The target was a DUF1858 domain-containing protein from Clostridiaceae.

Target sequence: MTIQMQDTVEEIVKKCPEAAEVLKSLGFDQITNPIMLKTMGKIMTLPKVSRAKNVPLETIIDAFSKSGITILE

Starting nanobody, numbered sequentially along the chain: AVQLQASGGGFVQPGGSLRLSCAASGFTDRISAMGWFRQAPGKEREFVSAIDWKKGTTYYADSVKGRFTISRDNSKNTVYLQMNSLRAEDTATYYCAAVLRERGSGRESLYWGQGTQVTVSS

This is the structural model for those sequences.
Amino acid sequence: MTIQMQDTVEEIVKKCPEAAEVLKSLGFDQITNPIMLKTMGKIMTLPKVSRAKNVPLETIIDAFSKSGITILE
Amino acid sequence: AVQLQASGGGFVQPGGSLRLSCAASGFTDRISAMGWFRQAPGKEREFVSAIDWKKGTTYYADSVKGRFTISRDNSKNTVYLQMNSLRAEDTATYYCAAVLRERGSGRESLYWGQGTQVTVSS
């Protein structure tokens, strides 16, 4: 399963529903609920999540990779 | 499409309060959510708060929880943001936003109003 670095969180979850569980495992539960996806999720990307939550982007990439989700830059 | 008219910004001291309003007109029967975003100079636009238009369930960014309250008046197609305990980091242009469900495809798109400036300074 492949996503792009510039994909919004809403696009990621639509492409790969498993991504919602990865985001929850990283402590990002709020962004995965339906209202948040169609508001915050339309402008949020993984680099922005990294900055907003102070989690290294590499940690996020590794978590996705371990769940079979490859992030293309 | 939908027109969003935001108001209520201004200058306030730290610890102060402001109340923003945003009235929607046009395709208002297709609104599924409304909310607020903000953007400070040199920073990315960020989510502040949203409200489920039918259920009234509210959502907040962690940075504003406990200080800001979103509410709505469905009869006036208006959303409000009560901002209490304001801090310098709340200084930004605040944008009202609405999520509209497209007929046919069911795709939901985010529409923006013009910004209103909030400045928190001594």
């Amino acid at each position: 399963m492949t996503i792009q670095m510039q994909d919004t969180v809403e696009e990621i979850v639509k492409k790969c529903p498993e991504a919602a569980e990865v985001l929850k495992s990283l402590g990002f539960d709020q962004i995965t609920n339906p209202i948040m996806l169609k508001t915050m999720g339309k402008i949020m990307t993984l680099p922005k999540v990294s900055r907003a939550k102070n989690v290294p982007l590499e940690t996020i990439i590794d978590a996705f990779s371990k769940s079979g989700i490859t992030i293309l830059e | 499409a939908v027109q969003l008219q935001a108001s209520g910004g201004g200058f306030v001291q730290p610890g102060g309060s402001l109340r923003l309003s945003c009235a929607a007109s046009g395709f208002t029967d297709r609104i599924s959510a409304m909310g607020w975003f903000r953007q400070a100079p040199g920073k990315e636009r960020e989510f502040v708060s949203a409200i489920d238009w039918k259920k009234g369930t509210t959502y907040y960014a962690d940075s504003v929880k406990g200080r800001f309250t979103i509410s709505r008046d469905n009869s006036k197609n208006t959303v409000y943001l009560q901002m209490n305990s304001l801090r310098a980091e709340d200084t930004a242009t605040y944008y009202c936003a609405a999520v509209l469900r497209e007929r046919g495809s069911g795709r939901e798109s985010l529409y923006w109003g013009q910004g209103t400036q909030v400045t928190v300074s001594s």

All structures and outcomes here were computed predictions, and none was measured experimentally.

With Glu108→Tyr in the nanobody's CDR3, the complex was predicted to be far looser than with the starting design. The glutamate had lain against target Lys38 and formed a salt bridge with it, alongside a backbone hydrogen bond to target Lys42. The mutant could not be placed reliably, plausibly because tyrosine offered the lysine no negative charge. The starting design remained the incumbent.

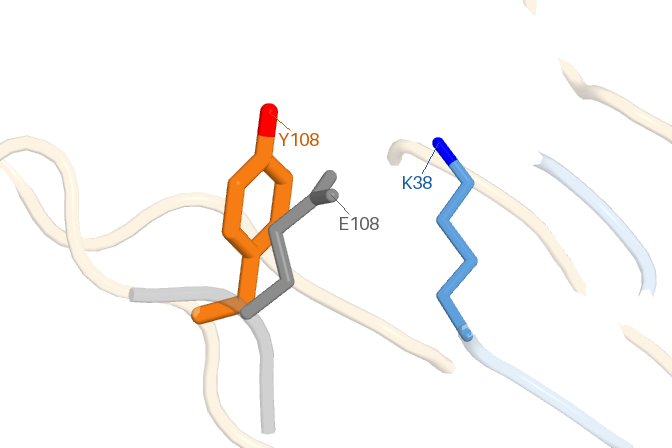
Glu108→Tyr overlaid on the earlier pose near target Lys38, with the old side chain gray, the new one orange and the target blue. Here and below, any dashes link polar atoms that lie close in one sampled model; the text goes by what most predictions agree on, which may be fewer bonds.

Predicted binding under Tyr59→Arg, in CDR2, was severely impaired. The tyrosine had rested against target Asn33, Ile35 and Met36, while the mutant had no dependable binding geometry. A long, positively charged side chain probably suited this largely nonpolar patch poorly.

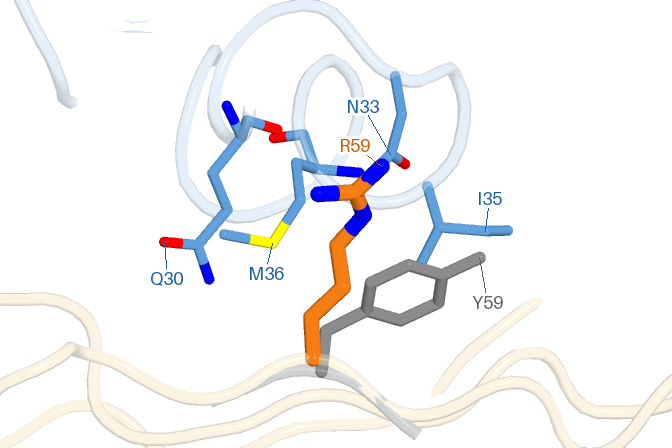
Tyr59→Arg overlaid on the earlier pose, with target Gln30, Asn33, Ile35 and Met36.

Ala33→Leu, in CDR1, was expected to weaken the complex greatly. Alanine had only grazed target Lys38 and Thr39, and with leucine the nanobody's placement became uncertain. Such light contact need not mean an empty pocket, and there may have been room for little more than a methyl group.

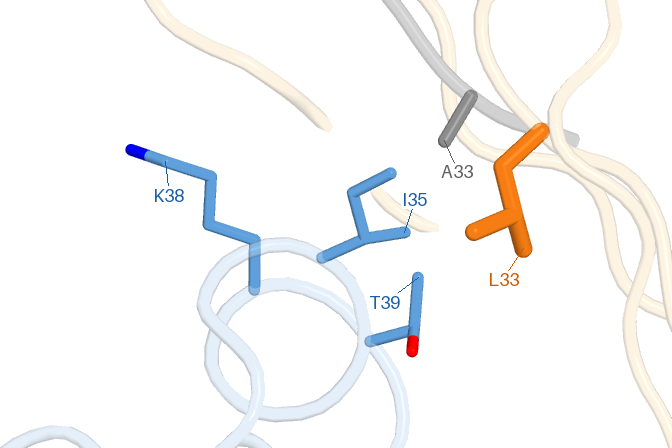
Ala33→Leu beside target Ile35, Lys38 and Thr39.

Modelled binding by the Glu108→Thr mutant trailed far behind the incumbent's, with no trustworthy arrangement of the two proteins. Threonine is polar, but short and neutral, so it could not have replaced the salt bridge to target Lys38.

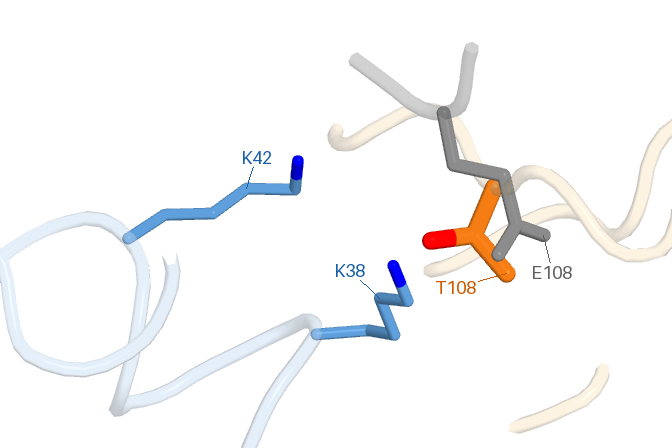
Glu108→Thr with target Lys38 and Lys42.

Once Ser32→Trp was in CDR1, predicted affinity was lower. Serine had hydrogen-bonded to target Lys38, whereas tryptophan lay across target Pro34, Ile35 and Lys38 without that bond. The broader contact apparently did not make up for losing a well-placed hydroxyl.

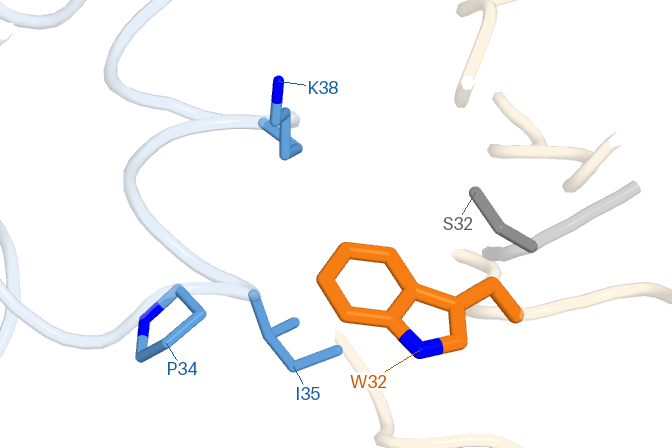
Ser32→Trp beside target Pro34, Ile35 and Lys38.

The complex bearing Asp52→Glu, in CDR2, was computed to be much looser than the incumbent's. Aspartate had sat against target Ile35, and the mutant found no convincing fit. Since the charge was unchanged, the extra methylene may have crowded the site or pushed the carboxylate out of position.

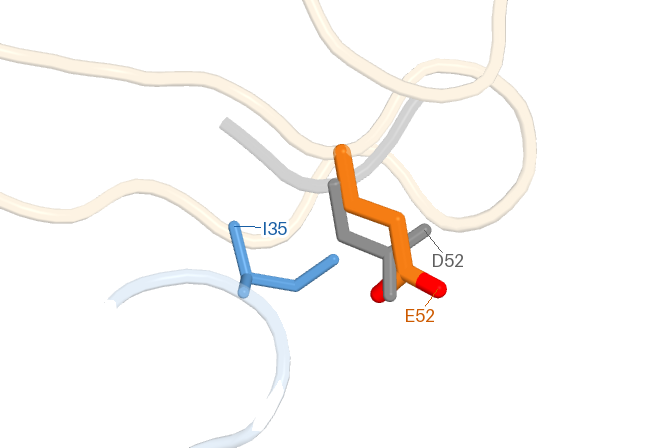
Asp52→Glu next to target Ile35.

Under Leu110→Asn, in CDR3, predicted binding suffered badly. Leucine had leaned on target Lys42, and the mutant's contacts were too uncertain to read. Lysine has a long hydrocarbon stem beneath its charge, which a leucine could probably cover better than a small polar amide.

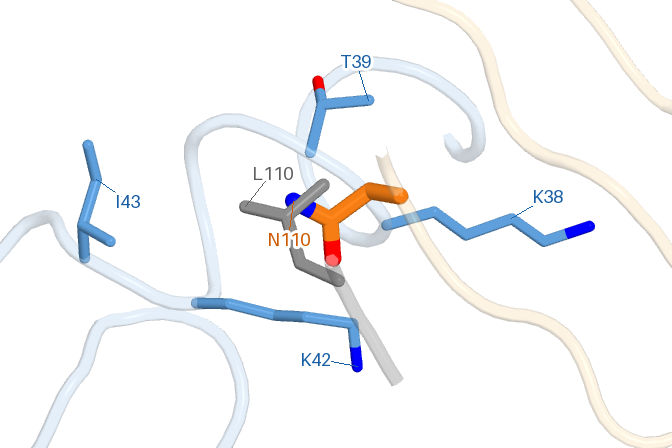
Leu110→Asn with target Lys38, Thr39, Lys42 and Ile43.

Ser32→Ala was expected to weaken the complex. It removed the hydroxyl that had bonded to target Lys38 and left the binding mode in doubt. With both a small and a large replacement falling short, the lost hydrogen bond looked like the common cause.

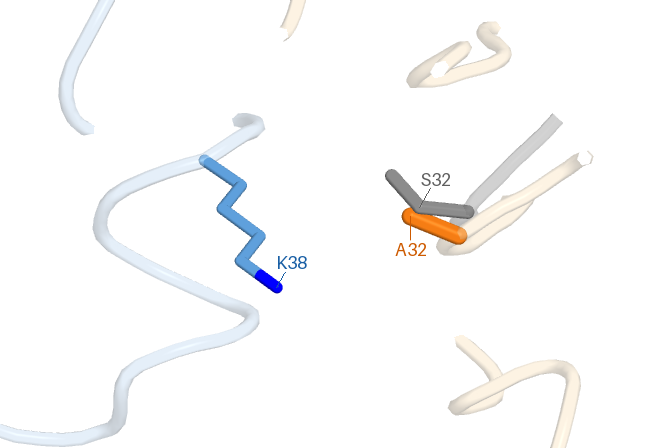
Ser32→Ala near target Lys38.

Predicted binding by the Asp52→Arg mutant fell far below the incumbent's. A short acid beside target Ile35 became a long base, and no reliable complex emerged. Length, reversed charge or both could have been responsible, although the glutamate mutant had suggested that length alone was harmful.

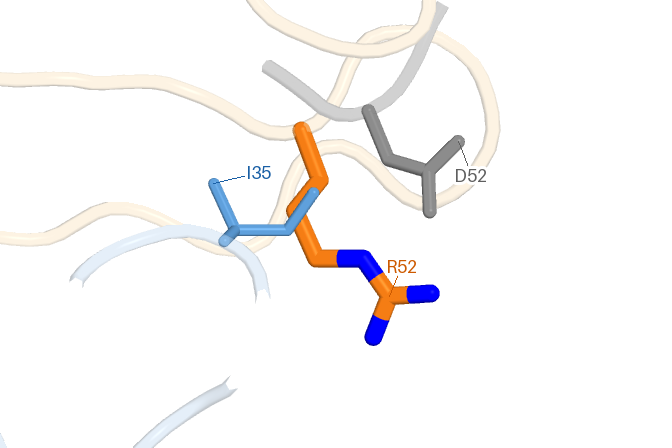
Asp52→Arg next to target Ile35.

With Ala50→Asn in CDR2, computed affinity was much lower. The alanine's methyl group had nestled against target Thr39, but the mutant had no well-defined position on the target. Asparagine probably needed more space and hydrogen-bonding partners than this spot provided.

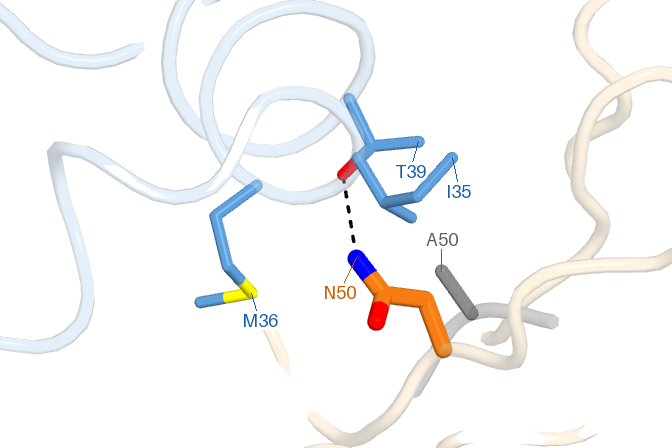
Ala50→Asn with target Ile35, Met36 and Thr39.

The Ser32→Leu complex was predicted to be far looser than the incumbent's, and its geometry was unreliable. Leucine also lacked the hydroxyl for bonding to target Lys38. The contacts did not explain why it fared worse than either alanine or tryptophan.

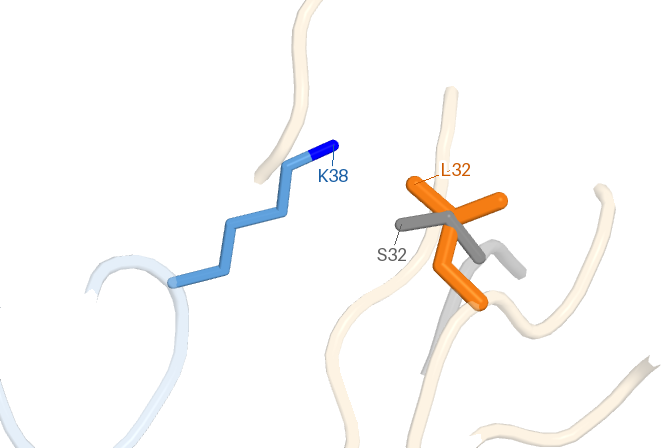
Ser32→Leu near target Lys38.

Modelled binding under Glu108→His was heavily impaired, leaving no credible interface to inspect. Histidine is mostly uncharged at neutral pH, making it a poor substitute in the salt bridge to target Lys38. Tyrosine, threonine and histidine differ widely in shape, so their similar outcomes pointed to the missing charge.

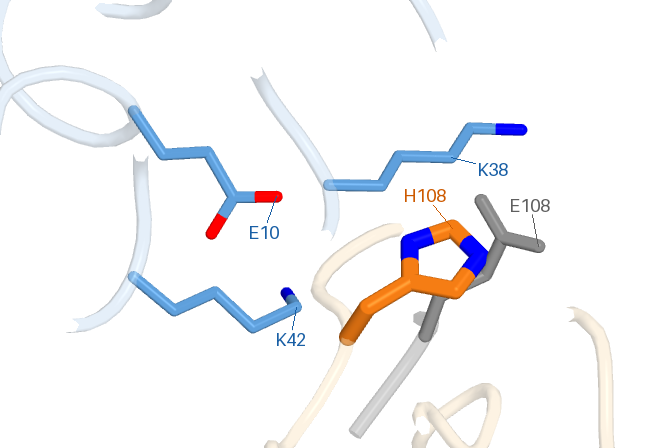
Glu108→His with target Glu10, Lys38 and Lys42.

Ala33→Tyr was expected to destabilize the complex severely. Alanine's glancing contact with target Lys38 and Thr39 gave way to an uncertain placement. As with leucine, the simplest reading was that a bulky side chain could not fit so near the target helix.

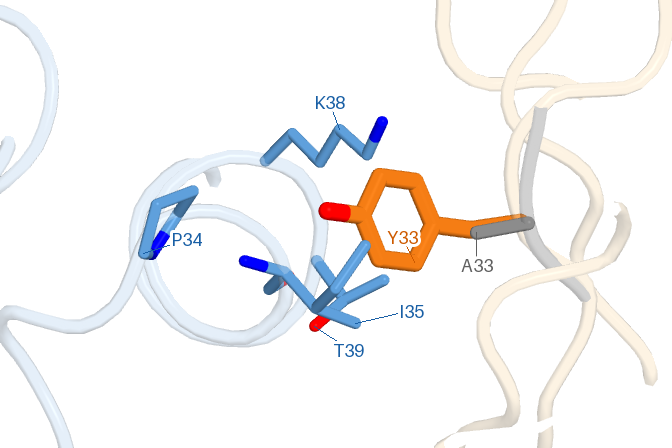
Ala33→Tyr overlaid on the earlier pose, with target Pro34, Ile35, Lys38 and Thr39.

In predicted binding, the Ala50→Trp mutant lagged far behind the incumbent. An indole replaced the methyl that had met target Thr39, and the nanobody no longer settled into a clear orientation. The ring may have held the surrounding surfaces apart.

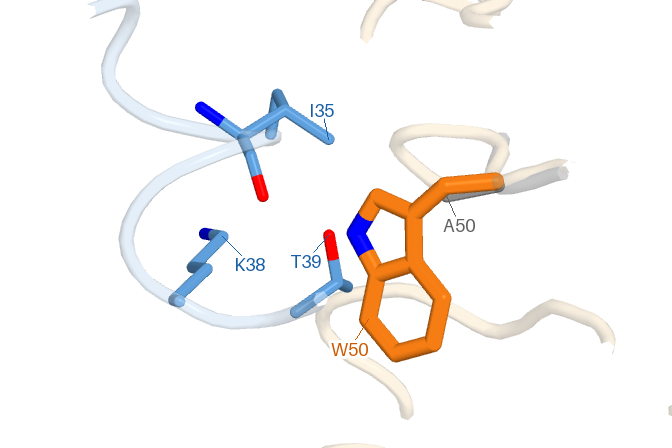
Ala50→Trp overlaid on the earlier pose, with target Ile35, Lys38 and Thr39.

Once Glu102→Asp was in CDR3, expected affinity was lower. Neither residue kept up any contact with the target, so the interface offered no explanation. An indirect effect on the loop's shape was one possibility.

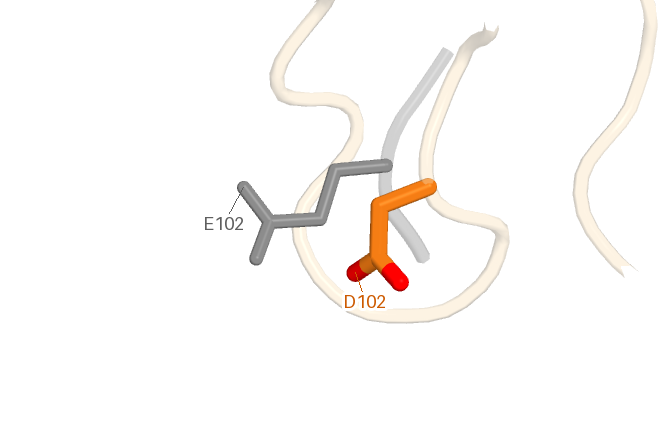
Glu102→Asp, with no target residue close enough to be drawn.

The complex carrying Asp52→Ser was modelled as looser than the incumbent's, though the loss was milder than with glutamate or arginine. Serine retained the contact with target Ile35. This suggested that a short side chain preserved the fit, while aspartate's carboxylate added something beyond it.

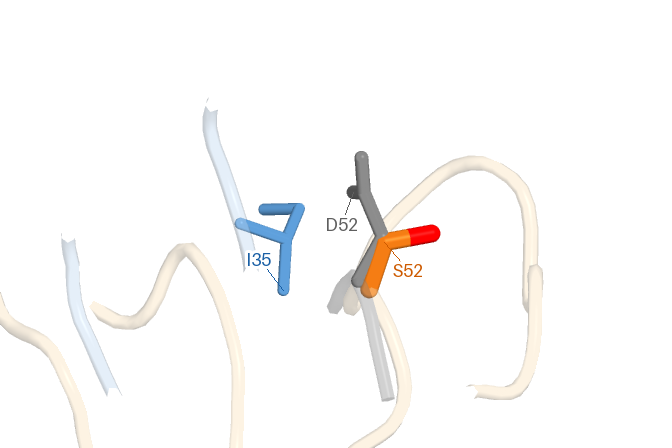
Asp52→Ser next to target Ile35.

Predicted binding under Ser109→Asp, in CDR3, was improved. Both serine and aspartate merely brushed target Lys42, so no new direct contact accounted for the gain. A negative charge near that lysine may have helped through longer-range attraction. This mutant became the incumbent.

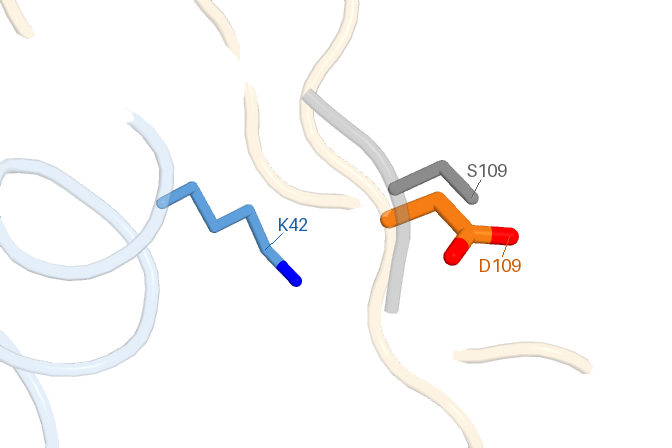
Ser109→Asp near target Lys42.

Ala50→Trp, now on the Asp109 background, was expected to weaken the complex greatly. Once again, exchanging the methyl against target Thr39 for a large ring left no believable binding mode. The added charge in CDR3 evidently did not offset the likely crowding, and Ala50 stayed.

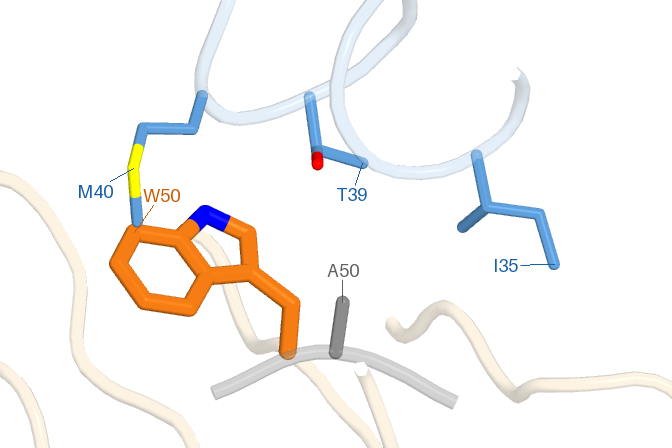
Ala50→Trp with target Ile35, Thr39 and Met40.

Predicted binding by the Tyr59→Ala mutant, also built on Asp109, surpassed the incumbent's. In the incumbent, tyrosine had hydrogen-bonded to target Asn33 and rested against target Asn33, Ile35 and Met36. Alanine gave up the asparagine but kept both hydrophobic neighbours.

Elsewhere, nanobody Asp52 gained a salt bridge to target Lys38, and nanobody Val99 moved from target Lys38 to Lys42. Nanobody Ala33 lost a contact with target Ile35, and nanobody Tyr60 lost its backbone hydrogen bond to target Gln30. Removing the ring seemingly let the nanobody reseat, which also suggested that arginine's earlier trouble at this position came from its own charge or length. The mutation was kept.

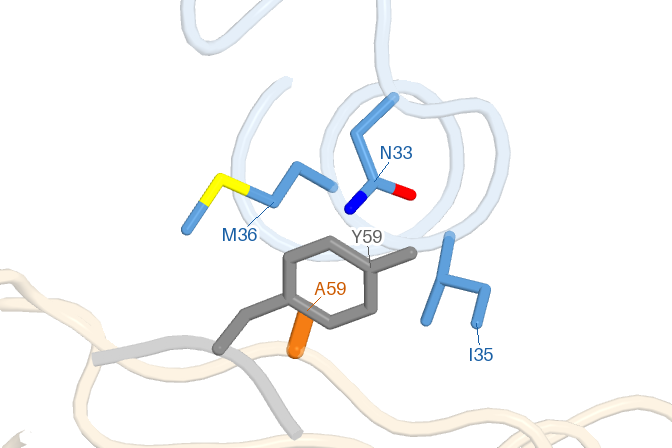
Tyr59→Ala beside target Asn33, Ile35 and Met36.

The best design overall was Tyr59→Ala/Ser109→Asp. It was predicted to bind far better than the starting nanobody, with moderate confidence in the modelled interface.

Final sequence: AVQLQASGGGFVQPGGSLRLSCAASGFTDRISAMGWFRQAPGKEREFVSAIDWKKGTTAYADSVKGRFTISRDNSKNTVYLQMNSLRAEDTATYYCAAVLRERGSGREDLYWGQGTQVTVSS

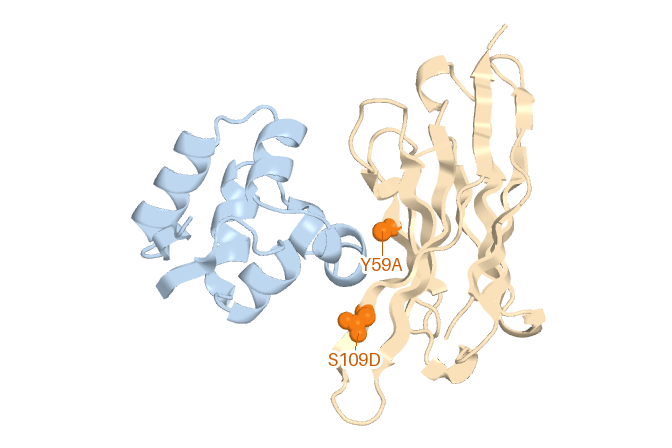
The whole final complex, with the target pale blue, the nanobody pale orange and its Ala59 and Asp109 side chains as orange spheres.

Taken together, the predictions favored a nonpolar surface against the target's helical patch of Ile35, Met36, Thr39, Met40 and Ile43. Nanobody framework residues Phe37, Phe47 and Trp112 covered much of it, although they were never varied. Small side chains completed the fit, with nanobody Ala50 against target Thr39 and nanobody Ala59 against target Ile35 and Met36.

Around that patch, the predictions favored partners for the target's basic residues. Target Lys38 took a hydroxyl from nanobody Ser32 and a short acid from Asp52. Target Lys42 met the nanobody's aliphatic Val99 and Leu110, with Asp109 close by. The untested framework Glu44 touched target Lys48 and formed a salt bridge with target Arg51. Glutamate was preferred at nanobody position 108 in the starting design, although in the final model it retained only the backbone hydrogen bond to target Lys42.

On the nanobody, the predictions argued against larger residues at 33 and 50, longer ones or serine at 52, arginine at 59 and asparagine at 110. They also disfavored losing the hydroxyl at 32, removing the charge at 108 and shortening Glu102.